# Fitting an antibody to a helical site on a polynucleotide kinase

A protein surface that mixes polar, charged and nonpolar groups poses a problem of exchange: whatever covers it displaces water and must offer something in return. On this polynucleotide kinase from Phyllobacteriaceae, the site is a helical face carrying glutamines, threonines and a leucine, bordered by both acidic and basic residues. The binder is an antibody Fv. All structures here are models of target and binder together, and all binding outcomes are predicted from them rather than measured.

Target sequence, possibly one domain of the enzyme: MSGWIGVDFDRTLAVYNGWKGYNHLGEPIMPMVDRIKRWLANGVEVRIFTARWCDVENRQTLQTLMHAWLAKLDIPPLKITNEKDFDTIEIWDDIAVGVEPNTGQCRMGPTGRPLW

Starting design: VH: EVQLQESGPSLVKPSQTLSLTCSVTGDTSSIYFYSWIRKFPGNKLEYMGYILNDGVTQYHPSLKSRISITRDTSKNQHYLQLSSVTTEDTATYYCANDGLDYWGEGTLVTVSA VL: DIVLTQSPATLSVTPGDSVSLSCRASQSIDDNLHWYQQKSHESPRLLIKYADYRHSGIPSRFSGSGSGTDFTLSINSVETEDFGMYFCQQNEDWPYTFGGGTKLEIK

Structure prediction before any mutation:
């Protein structure tokens, strides 16, 4: 598989109960951690796809803290981004709505909310 | 606004332990870890290591057997210890914040007999 | 360790000249490259983050560019306060490393 899979951090890879600063990275969500490890073992590139990356002034801090968090789980440093590119193949994100290609129909909407 | 200031002895004998203190004043609520960097004669900079707010450390591999970075959160102080020093450890030592946008003034430490 | 090679070692200019300082990495570091200025008897001052993002309070005459292995710091119309040392620094991989510096001096 060529390209990379993006995984959101808060509420997808780590438990999140509101903003508590950059040094508060939540507890790992192990099904997602195990999934990332399987992807890496199969040679798939994985990147952290997170809104935390939006503030360029804090990227150095966030990168060091996230890499330390990943290291505790025996995961190598992953690239961190907030942008897709032409090599993006999947996005795993708790707030995403999946759409059927070329139809405008959703495969899955947000849990507990009406669809438009 | 944050200010960092290094303090400690300016002269250390070979084989002794170099010990420095970084004192931090001002609003530290946006600082998530602290670093030590040194500048050798001849303008070579070395990132020695860092300490996260939870006490986790990372050290330069060439220093790992001799370096210790610790903290006292009640005093807003961070400490560098470098054991078994030689004249090659003569440098200006800086402490800095996580983004490397706040640096102390630096303190020259000379290692000589 | 990722080696950052800066060139030239010394750059002599008159105030008002525009200059470019080079930093080359021994392997790809994407955009994980930062620029610092250090004047005599002062601490380093952060100029540019992540190759091209100007840090708060840095004059617009400073700009950065590049990605991968080749990076440039540009100073448009050098001012007298700009003379001093310039260092690049990478945070792609541990240990984080600095370049050897470029001295910008008056001629």
């Amino acid at each position: 598989m060529s390209g990379w899979i993006g995984v959101d951090f808060d509420r997808t890879l780590a438990v999140y109960n509101g903003w508590k600063g950059y040094n508060h990275l939540g507890e790992p969500i192990m099904p997602m951690v195990d999934r990332i490890k399987r992807w890496l073992a199969n040679g798939v590139e994985v990147r952290i796809f997170t809104a935390r990356w939006c503030d360029v002034e804090n990227r150095q801090t966030l990168q060091t803290l996230m890499h330390a968090w990943l290291a505790k789980l025996d995961i190598p440093p992953l690239k961190i981004t907030n942008e897709k590119d032409f090599d993006t193949i999947e996005i795993w994100d708790d707030i995403a709505v999946g759409v059927e290609p070329n139809t405008g129909q959703c495969r899955m909407g947000p849990t507990g909310r009406p669809l438009w | 606004e944050v200010q960092l200031q290094e303090s400690g002895p300016s002269l250390v004998k070979p084989s002794q332990t170099l010990s420095l203190t970084c004192s931090v004043t001002g609003d530290t609520s946006s600082i998530y870890f602290y670093s030590w960097i040194r500048k050798f004669p001849g303008n070579k900079l070395e990132y020695m290591g860092y300490i996260l707010n939870d006490g986790v450390t990372q050290y330069h591999p060439s220093l790992k057997s001799r370096i210790s970075i610790t903290r006292d959160t009640s005093k807003n102080q961070h400490y560098l210890q470098l054991s078994s020093v030689t004249t090659e450890d003569t440098a200006t030592y800086y402490c800095a914040n996580d983004g490397l946008d706040y640096w102390g003034e630096g303190t020259l430490v000379t290692v000589s007999a | 360790d990722i080696v950052l090679t800066q060139s030239p070692a010394t750059l002599s200019v008159t105030p008002g000249d525009s200059v470019s300082l080079s930093c080359r990495a021994s392997q790809s570091i994407d955009d994980n490259l930062h620029w610092y200025q250090q004047k005599s008897h002062e601490s380093p001052r952060l100029l540019i983050k992540y190759a091209d993002y100007r840090h708060s309070g840095i004059p617009s005459r400073f700009s950065g560019s590049g990605s991968g292995t080749d990076f440039t710091l540009s100073i448009n119309s050098v001012e007298t306060e700009d003379f001093g040392m310039y260092f690049c620094q990478q945070n792609e991989d541990w240990p984080y490393t600095f370049g050897g510096g470029t001295k910008l001096e008056i001629k």

Numbering is sequential along each chain, and binder residues are marked heavy or light. At the start, the heavy chain covers target T61, T64 and L65 and reaches K72, while the light chain meets target E57, R59, Q60, Q63 and K79. Each round mutates the best design so far and is compared with it. Mutations carry forward only where stated.

## Round 1

Heavy F33->Q with light H55->D gives a much poorer predicted binder. Heavy F33 originally rests against target T61 and T64, and light H55 hydrogen-bonds to target E57. The mutant cannot be placed reliably, so its contacts are unknown. Losing a nonpolar ring or putting an acid beside E57 could each be costly, but the pairing does not separate them.

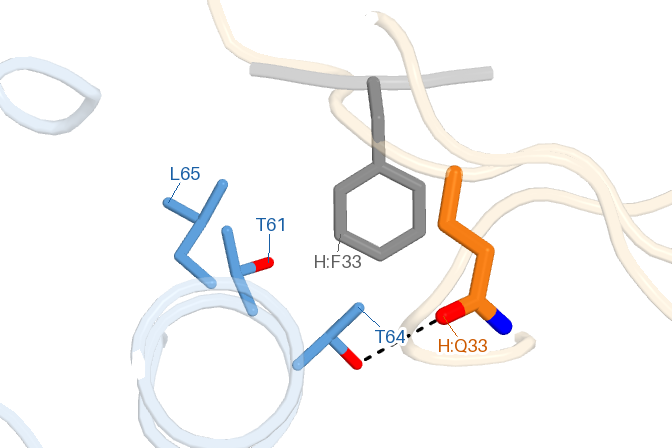
Heavy F33->Q beside target T61, T64 and L65, with the old side chain gray, the new one orange and target residues blue. Dashes in these pictures mark polar contacts in a single prediction; some don't hold up in repeat predictions, and the text doesn't count them.

## Round 2

With heavy V56->T and light S56->T, the Fv is a better predicted binder, and both mutations are kept. Heavy position 56 only grazes target K72, before and after. Light T56 retains the serine's backbone hydrogen bond to target E57 and adds one from its side chain. A hydroxyl is a natural donor to a carboxylate, so this bond may explain the gain, although neither mutation is tested alone.

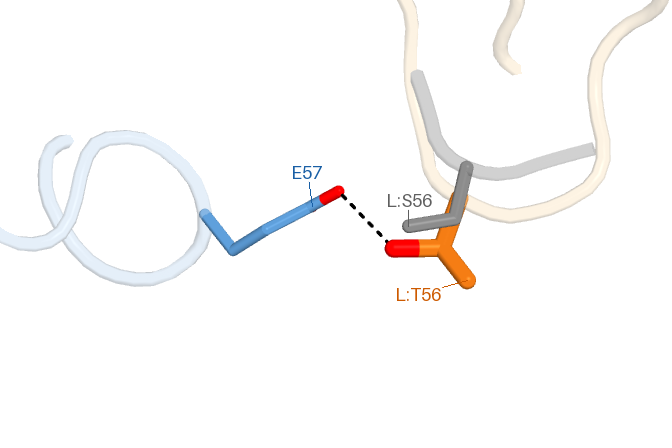
Light S56->T next to target E57.

## Round 3

Combining heavy T56->E and light H34->G yields a poorer predicted binder. Heavy E56 forms a salt bridge with target K72, but light G34 lacks the ring that lay against target Q60. Light Y50 also loses contact with target W53, and heavy D101 now sits near the like-charged target E57. An exposed salt bridge often earns little in water, and this one apparently cannot offset the other changes.

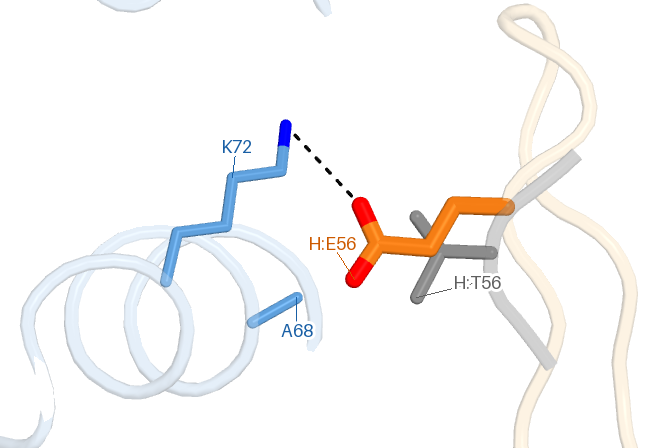
Heavy T56->E with target A68 and K72.

## Round 4

Light H55->Q and light T56->S together make a poorer predicted binder. Both original residues hydrogen-bond to target E57, and neither replacement holds a steady contact with the target. The substitutions preserve polarity, yet the likely cost is a looser hold on E57: having a donor is of little use unless it is positioned to meet its partner.

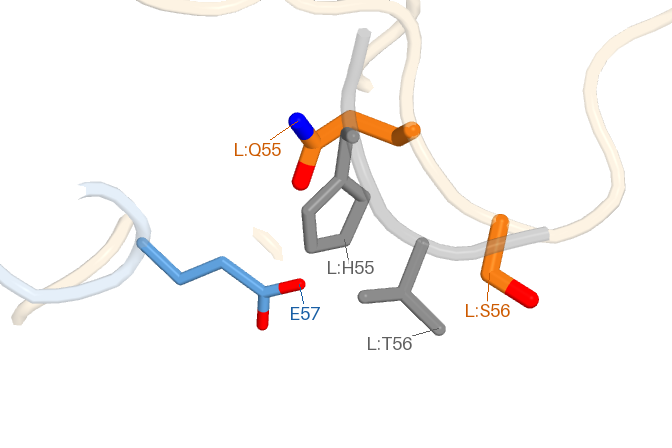
Light H55->Q and T56->S near target E57.

## Round 5

A much poorer predicted binder results from heavy D54->Y and light N91->S. Heavy D54, in CDR-H2, supplies a salt bridge to target K72, while light N91, in CDR-L3, bonds to target Q63 through its backbone. No dependable model of the new complex emerges. Tyrosine cannot replace the acid's charge and serine might alter the loop's shape, but either explanation is conjecture.

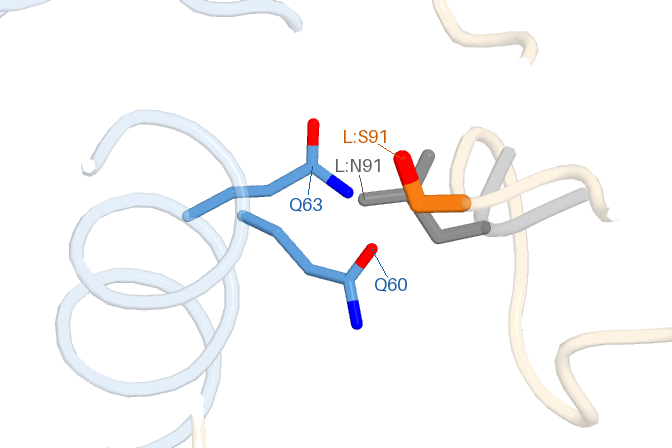
Light N91->S alongside target Q60 and Q63.

## Round 6

Heavy G99->S plus light H55->E is about as good a predicted binder as the best design so far, and is not kept. Heavy S99 makes a backbone hydrogen bond to target Q60, which the glycine only brushed, and light N32 gains a bond to target Q63. Light E55, however, replaces a hydrogen bond to target E57 with a close approach of like charges. Gains and losses may cancel.

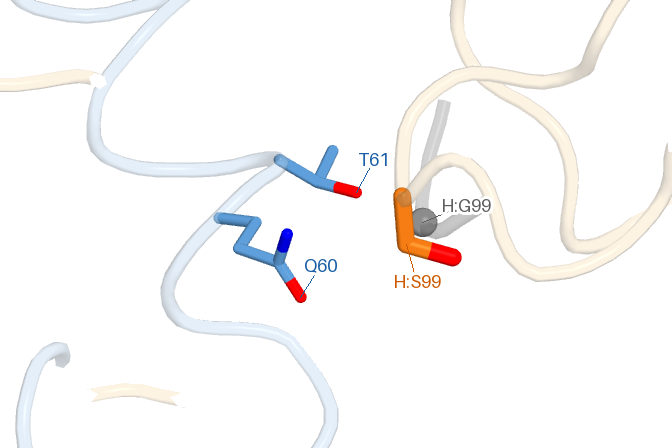
Heavy G99->S by target Q60 and T61.

## Round 7

The single mutation light E92->R produces a better predicted binder and is carried forward. The glutamate in CDR-L3 hardly reaches target K79, whereas the arginine hydrogen-bonds to the backbone of target P77. Nearby, light D30 settles against K79 and light N32 bonds to target Q63, although light T56 loses its backbone bond to target E57. A neighboring lysine might seem to call for an acid, but a long donor that reaches a backbone carbonyl appears more useful.

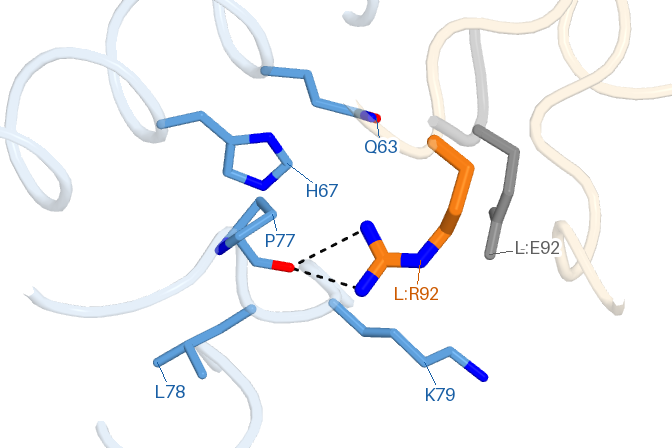
Light E92->R among target Q63, H67, P77, L78 and K79.

## Round 8

Heavy Y32->N leaves the Fv a comparable predicted binder, so the tyrosine stays. Its ring, in CDR-H1, touches target Y22, N23 and T61. The smaller asparagine keeps N23 and T61 and exchanges Y22 for L65, suggesting that this position does not need an aromatic side chain.

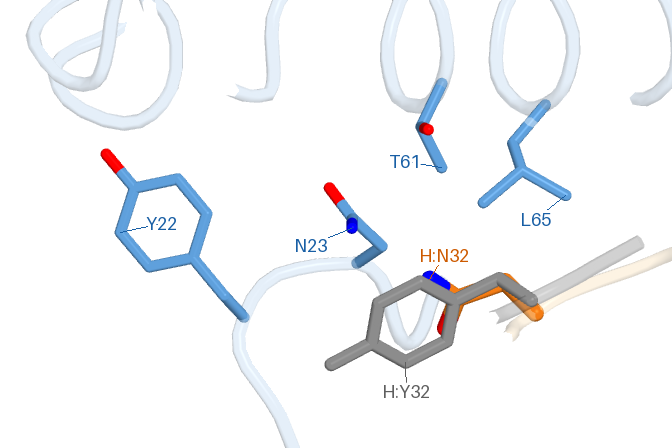
Heavy Y32->N with target Y22, N23, T61 and L65.

## Round 9

The design carrying heavy G99->N and light Y50->S is a poorer predicted binder. Heavy N99 adds hydrogen bonds to target N58, Q60 and T61. Light Y50, in CDR-L2, had lain against target W53, R59 and Q60 while bonding to Q63 and the backbone of R59 and Q60; serine sustains none of this. The new polar contacts seem insufficient to pay for the missing ring.

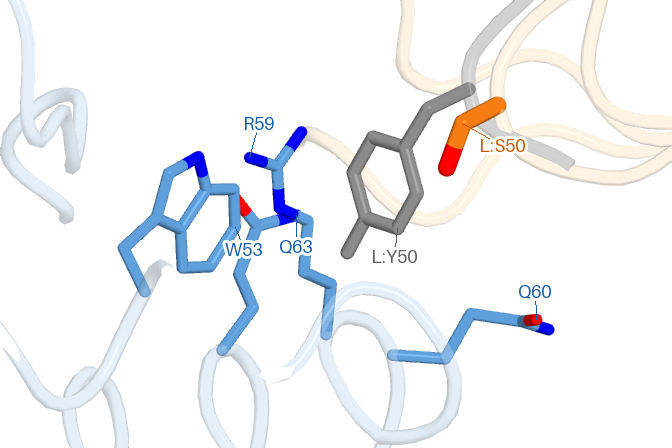
Light Y50->S facing target W53, R59, Q60 and Q63.

## Round 10

Changing heavy Y50->E and light Y50->R makes the Fv a much poorer predicted binder. The heavy tyrosine covers target T64, and the light one spans target W53, R59 and Q60. The mutant's position on the target is too uncertain to assign contacts. Both mutations put a charge where a ring lay, and the cost of stripping water from those charges is one possible cause.

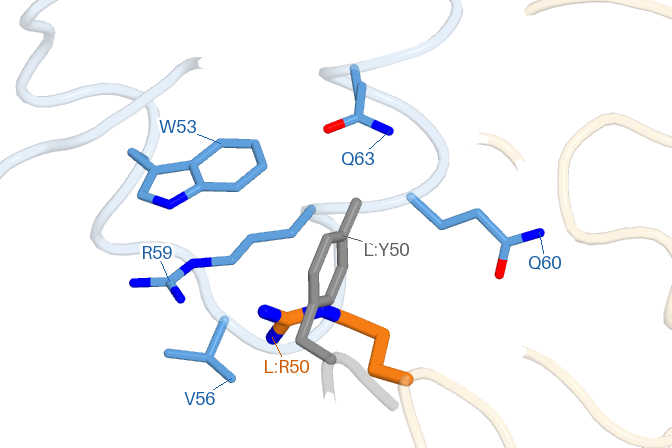
Light Y50->R with target W53, V56, R59, Q60 and Q63.

## Round 11

Light H55->N paired with light R92->E is a poorer predicted binder. Light position 55 is by now only in marginal contact with target E57, as either residue, but neighboring light T56 loses its hydrogen bond to E57. Light E92 gives up the bond to the backbone of target P77. That reversal agrees with round 7, though the asparagine may contribute too.

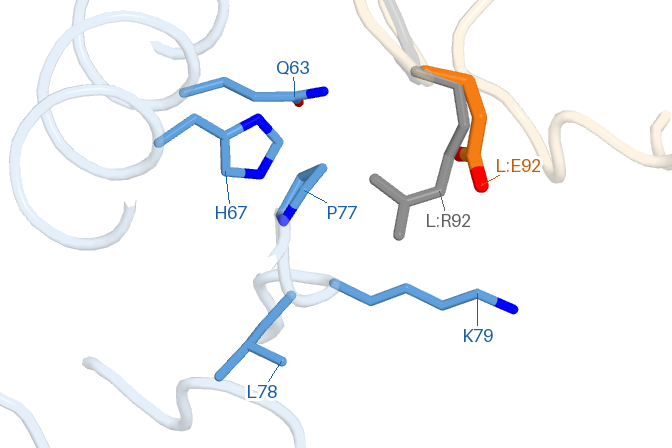
Light R92->E near target Q63, H67, P77, L78 and K79.

## Round 12

Introducing light N91->W and light Y96->P gives a poorer predicted binder. The tryptophan keeps the backbone bond to target Q63 and adds contact with target Q60. Proline has no hydroxyl to continue the tyrosine's bond to target T64. Elsewhere, light R92 comes close to the like-charged target K79 and heavy T56 loses a bond to target K72, so the cost may extend beyond the mutated positions.

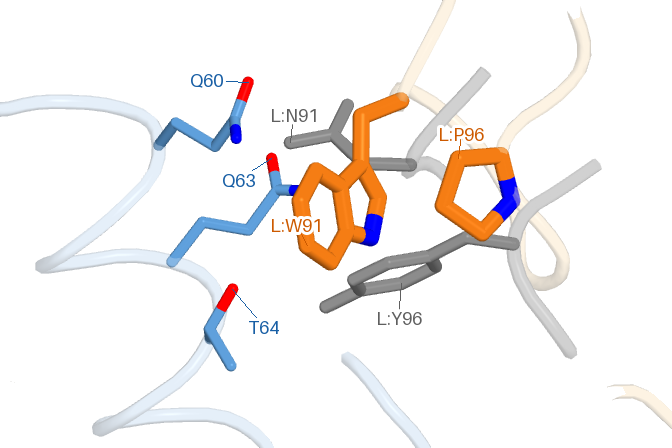
Light N91->W and Y96->P beside target Q60, Q63 and T64.

## Round 13

Heavy D98->L and light K49->R make a better predicted binder, and both are retained. In CDR-H3, leucine gives up the aspartate's hydrogen bond to target T61 but lies across T61, T64 and L65. Threonines carry methyl groups, so this patch can plausibly reward a hydrocarbon.

Light R49, a framework residue, loses the lysine's salt bridge to target E57 but keeps the bond to its backbone, leans against target V56 and E57, and bonds to target Q60. Heavy S30 and G99 also gain backbone bonds to target Y22 and Q60, respectively. This round cannot divide the credit.

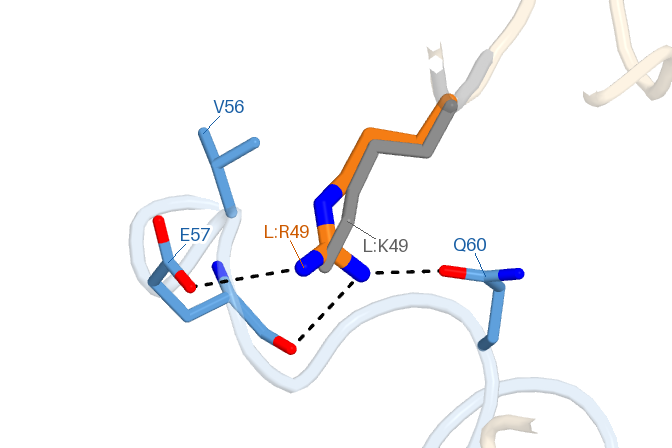
Light K49->R with target V56, E57 and Q60.

## Round 14

With heavy G99->S and light Y50->L, the design is a much poorer predicted binder. Heavy S99 touches target Q60 but lacks the backbone bonds that glycine now makes to target Q60 and T61. Light L50 still contacts target R59 and Q60, yet misses W53 and forms no hydrogen bonds. Hydrocarbon alone seems an incomplete substitute for tyrosine, though the serine may also be costly in this setting.

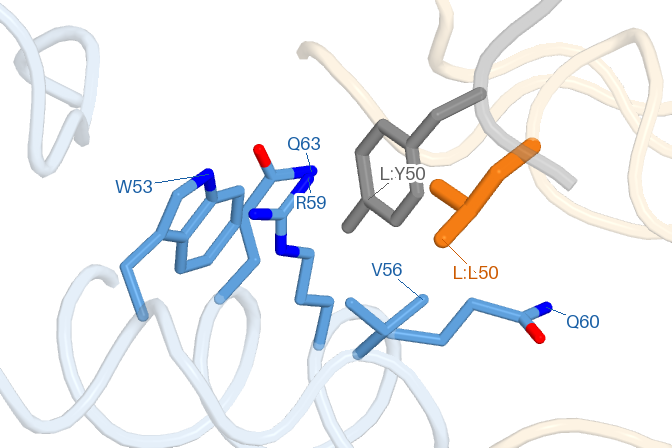
Light Y50->L against target W53, V56, R59, Q60 and Q63.

## Round 15

Heavy Y32->V is neither a better nor a poorer predicted binder to any clear degree, and is not adopted. Tyrosine and valine both rest against target N23. Together with round 8, this suggests a tolerant position that accepts smaller side chains, polar or nonpolar.

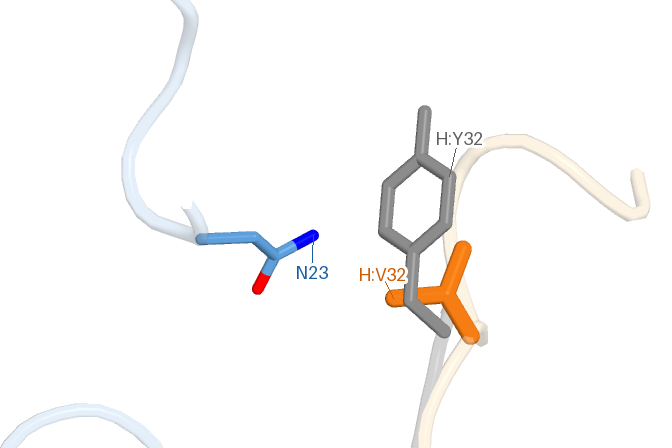
Heavy Y32->V next to target N23.

## Round 16

Heavy G99->L together with light R92->G yields a much poorer predicted binder. Heavy L99 meets target Q60 without the glycine's backbone bonds, and light G92 cannot supply the bond to target P77. The Fv shifts on the target, and heavy L98 loses contact with target T64. Crowding at heavy position 99 could cause the shift, but its effect is mixed with the loss of the arginine.

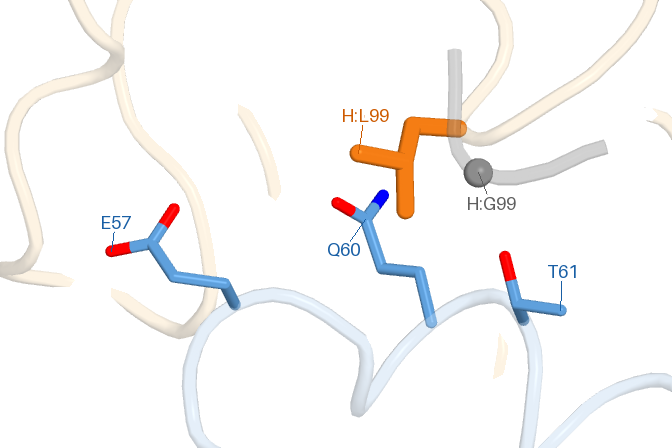
Heavy G99->L near target E57, Q60 and T61.

## Round 17

On its own, light Y50->Q makes a poorer predicted binder. Glutamine touches and hydrogen-bonds to target R59, but the tyrosine's contacts with target W53, Q60 and Q63 disappear. This isolates the value of light Y50. Read with the serine, arginine and leucine variants, it suggests that the site wants a broad ring and a hydrogen-bonding group in one residue.

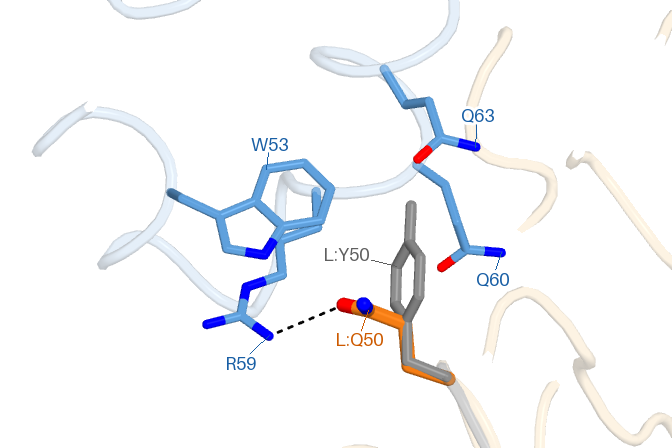
Light Y50->Q with target W53, R59, Q60 and Q63.

## Round 18

Heavy L98->V with light R49->K gives a roughly equivalent predicted binder, and neither is kept. Heavy V98 covers target T61 and T64 but falls short of L65. Light K49 bonds to the backbone of target V56 and E57 and touches Q60. Since restoring the lysine costs little with valine present, the gain in round 13 probably owes more to a nonpolar residue at heavy position 98.

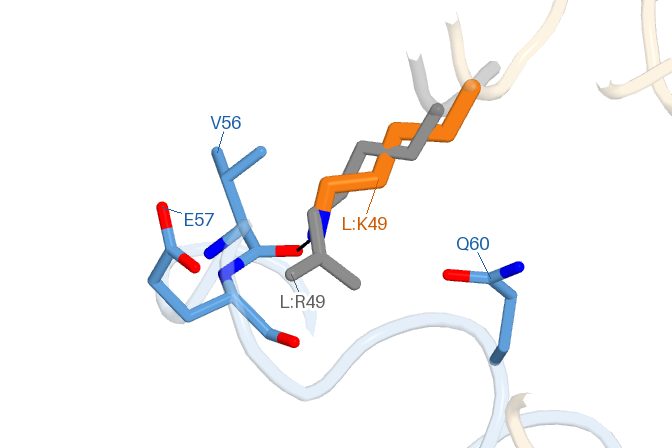
Light R49->K beside target V56, E57 and Q60.

## What this target asks of a binder

The best design overall comes from round 13 and is a much better predicted binder than the start, with a confidently modeled interface. It carries heavy V56->T and D98->L, and light K49->R, S56->T and E92->R.

Final design: VH: EVQLQESGPSLVKPSQTLSLTCSVTGDTSSIYFYSWIRKFPGNKLEYMGYILNDGTTQYHPSLKSRISITRDTSKNQHYLQLSSVTTEDTATYYCANLGLDYWGEGTLVTVSA VL: DIVLTQSPATLSVTPGDSVSLSCRASQSIDDNLHWYQQKSHESPRLLIRYADYRHTGIPSRFSGSGSGTDFTLSINSVETEDFGMYFCQQNRDWPYTFGGGTKLEIK

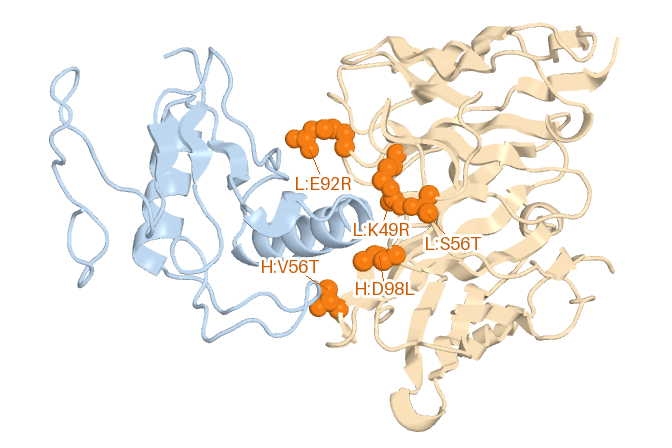
The whole final complex, with the target pale blue, the binder pale orange and side chains that differ from the start as orange spheres.

The predictions favor nonpolar cover over target T61, T64 and L65, provided by leucine or valine at heavy 98 alongside heavy F33, Y50 and L52. They favor tyrosine at light 50, spanning target W53, R59 and Q60, and arginine at light 92, reaching the backbone of target P77. These last two preferences rest on single mutations and are the most direct.

Around that core, the favored designs offer hydrogen-bond donors to target E57, from threonine at light 56 and arginine or lysine at light 49. They keep acids at heavy 54 and light 30 opposite target K72 and K79, and light Y96 bonded to target T64, although none of these is tested alone. Heavy 32 is permissive, while glycine is the safest choice at heavy 99, whose backbone bonds to target Q60 and T61.

The predictions discourage replacing light Y50, returning an acid to heavy 98 or light 92, and giving up well-fitted rings at the center of the interface in exchange for a salt bridge or extra hydrogen bonds elsewhere.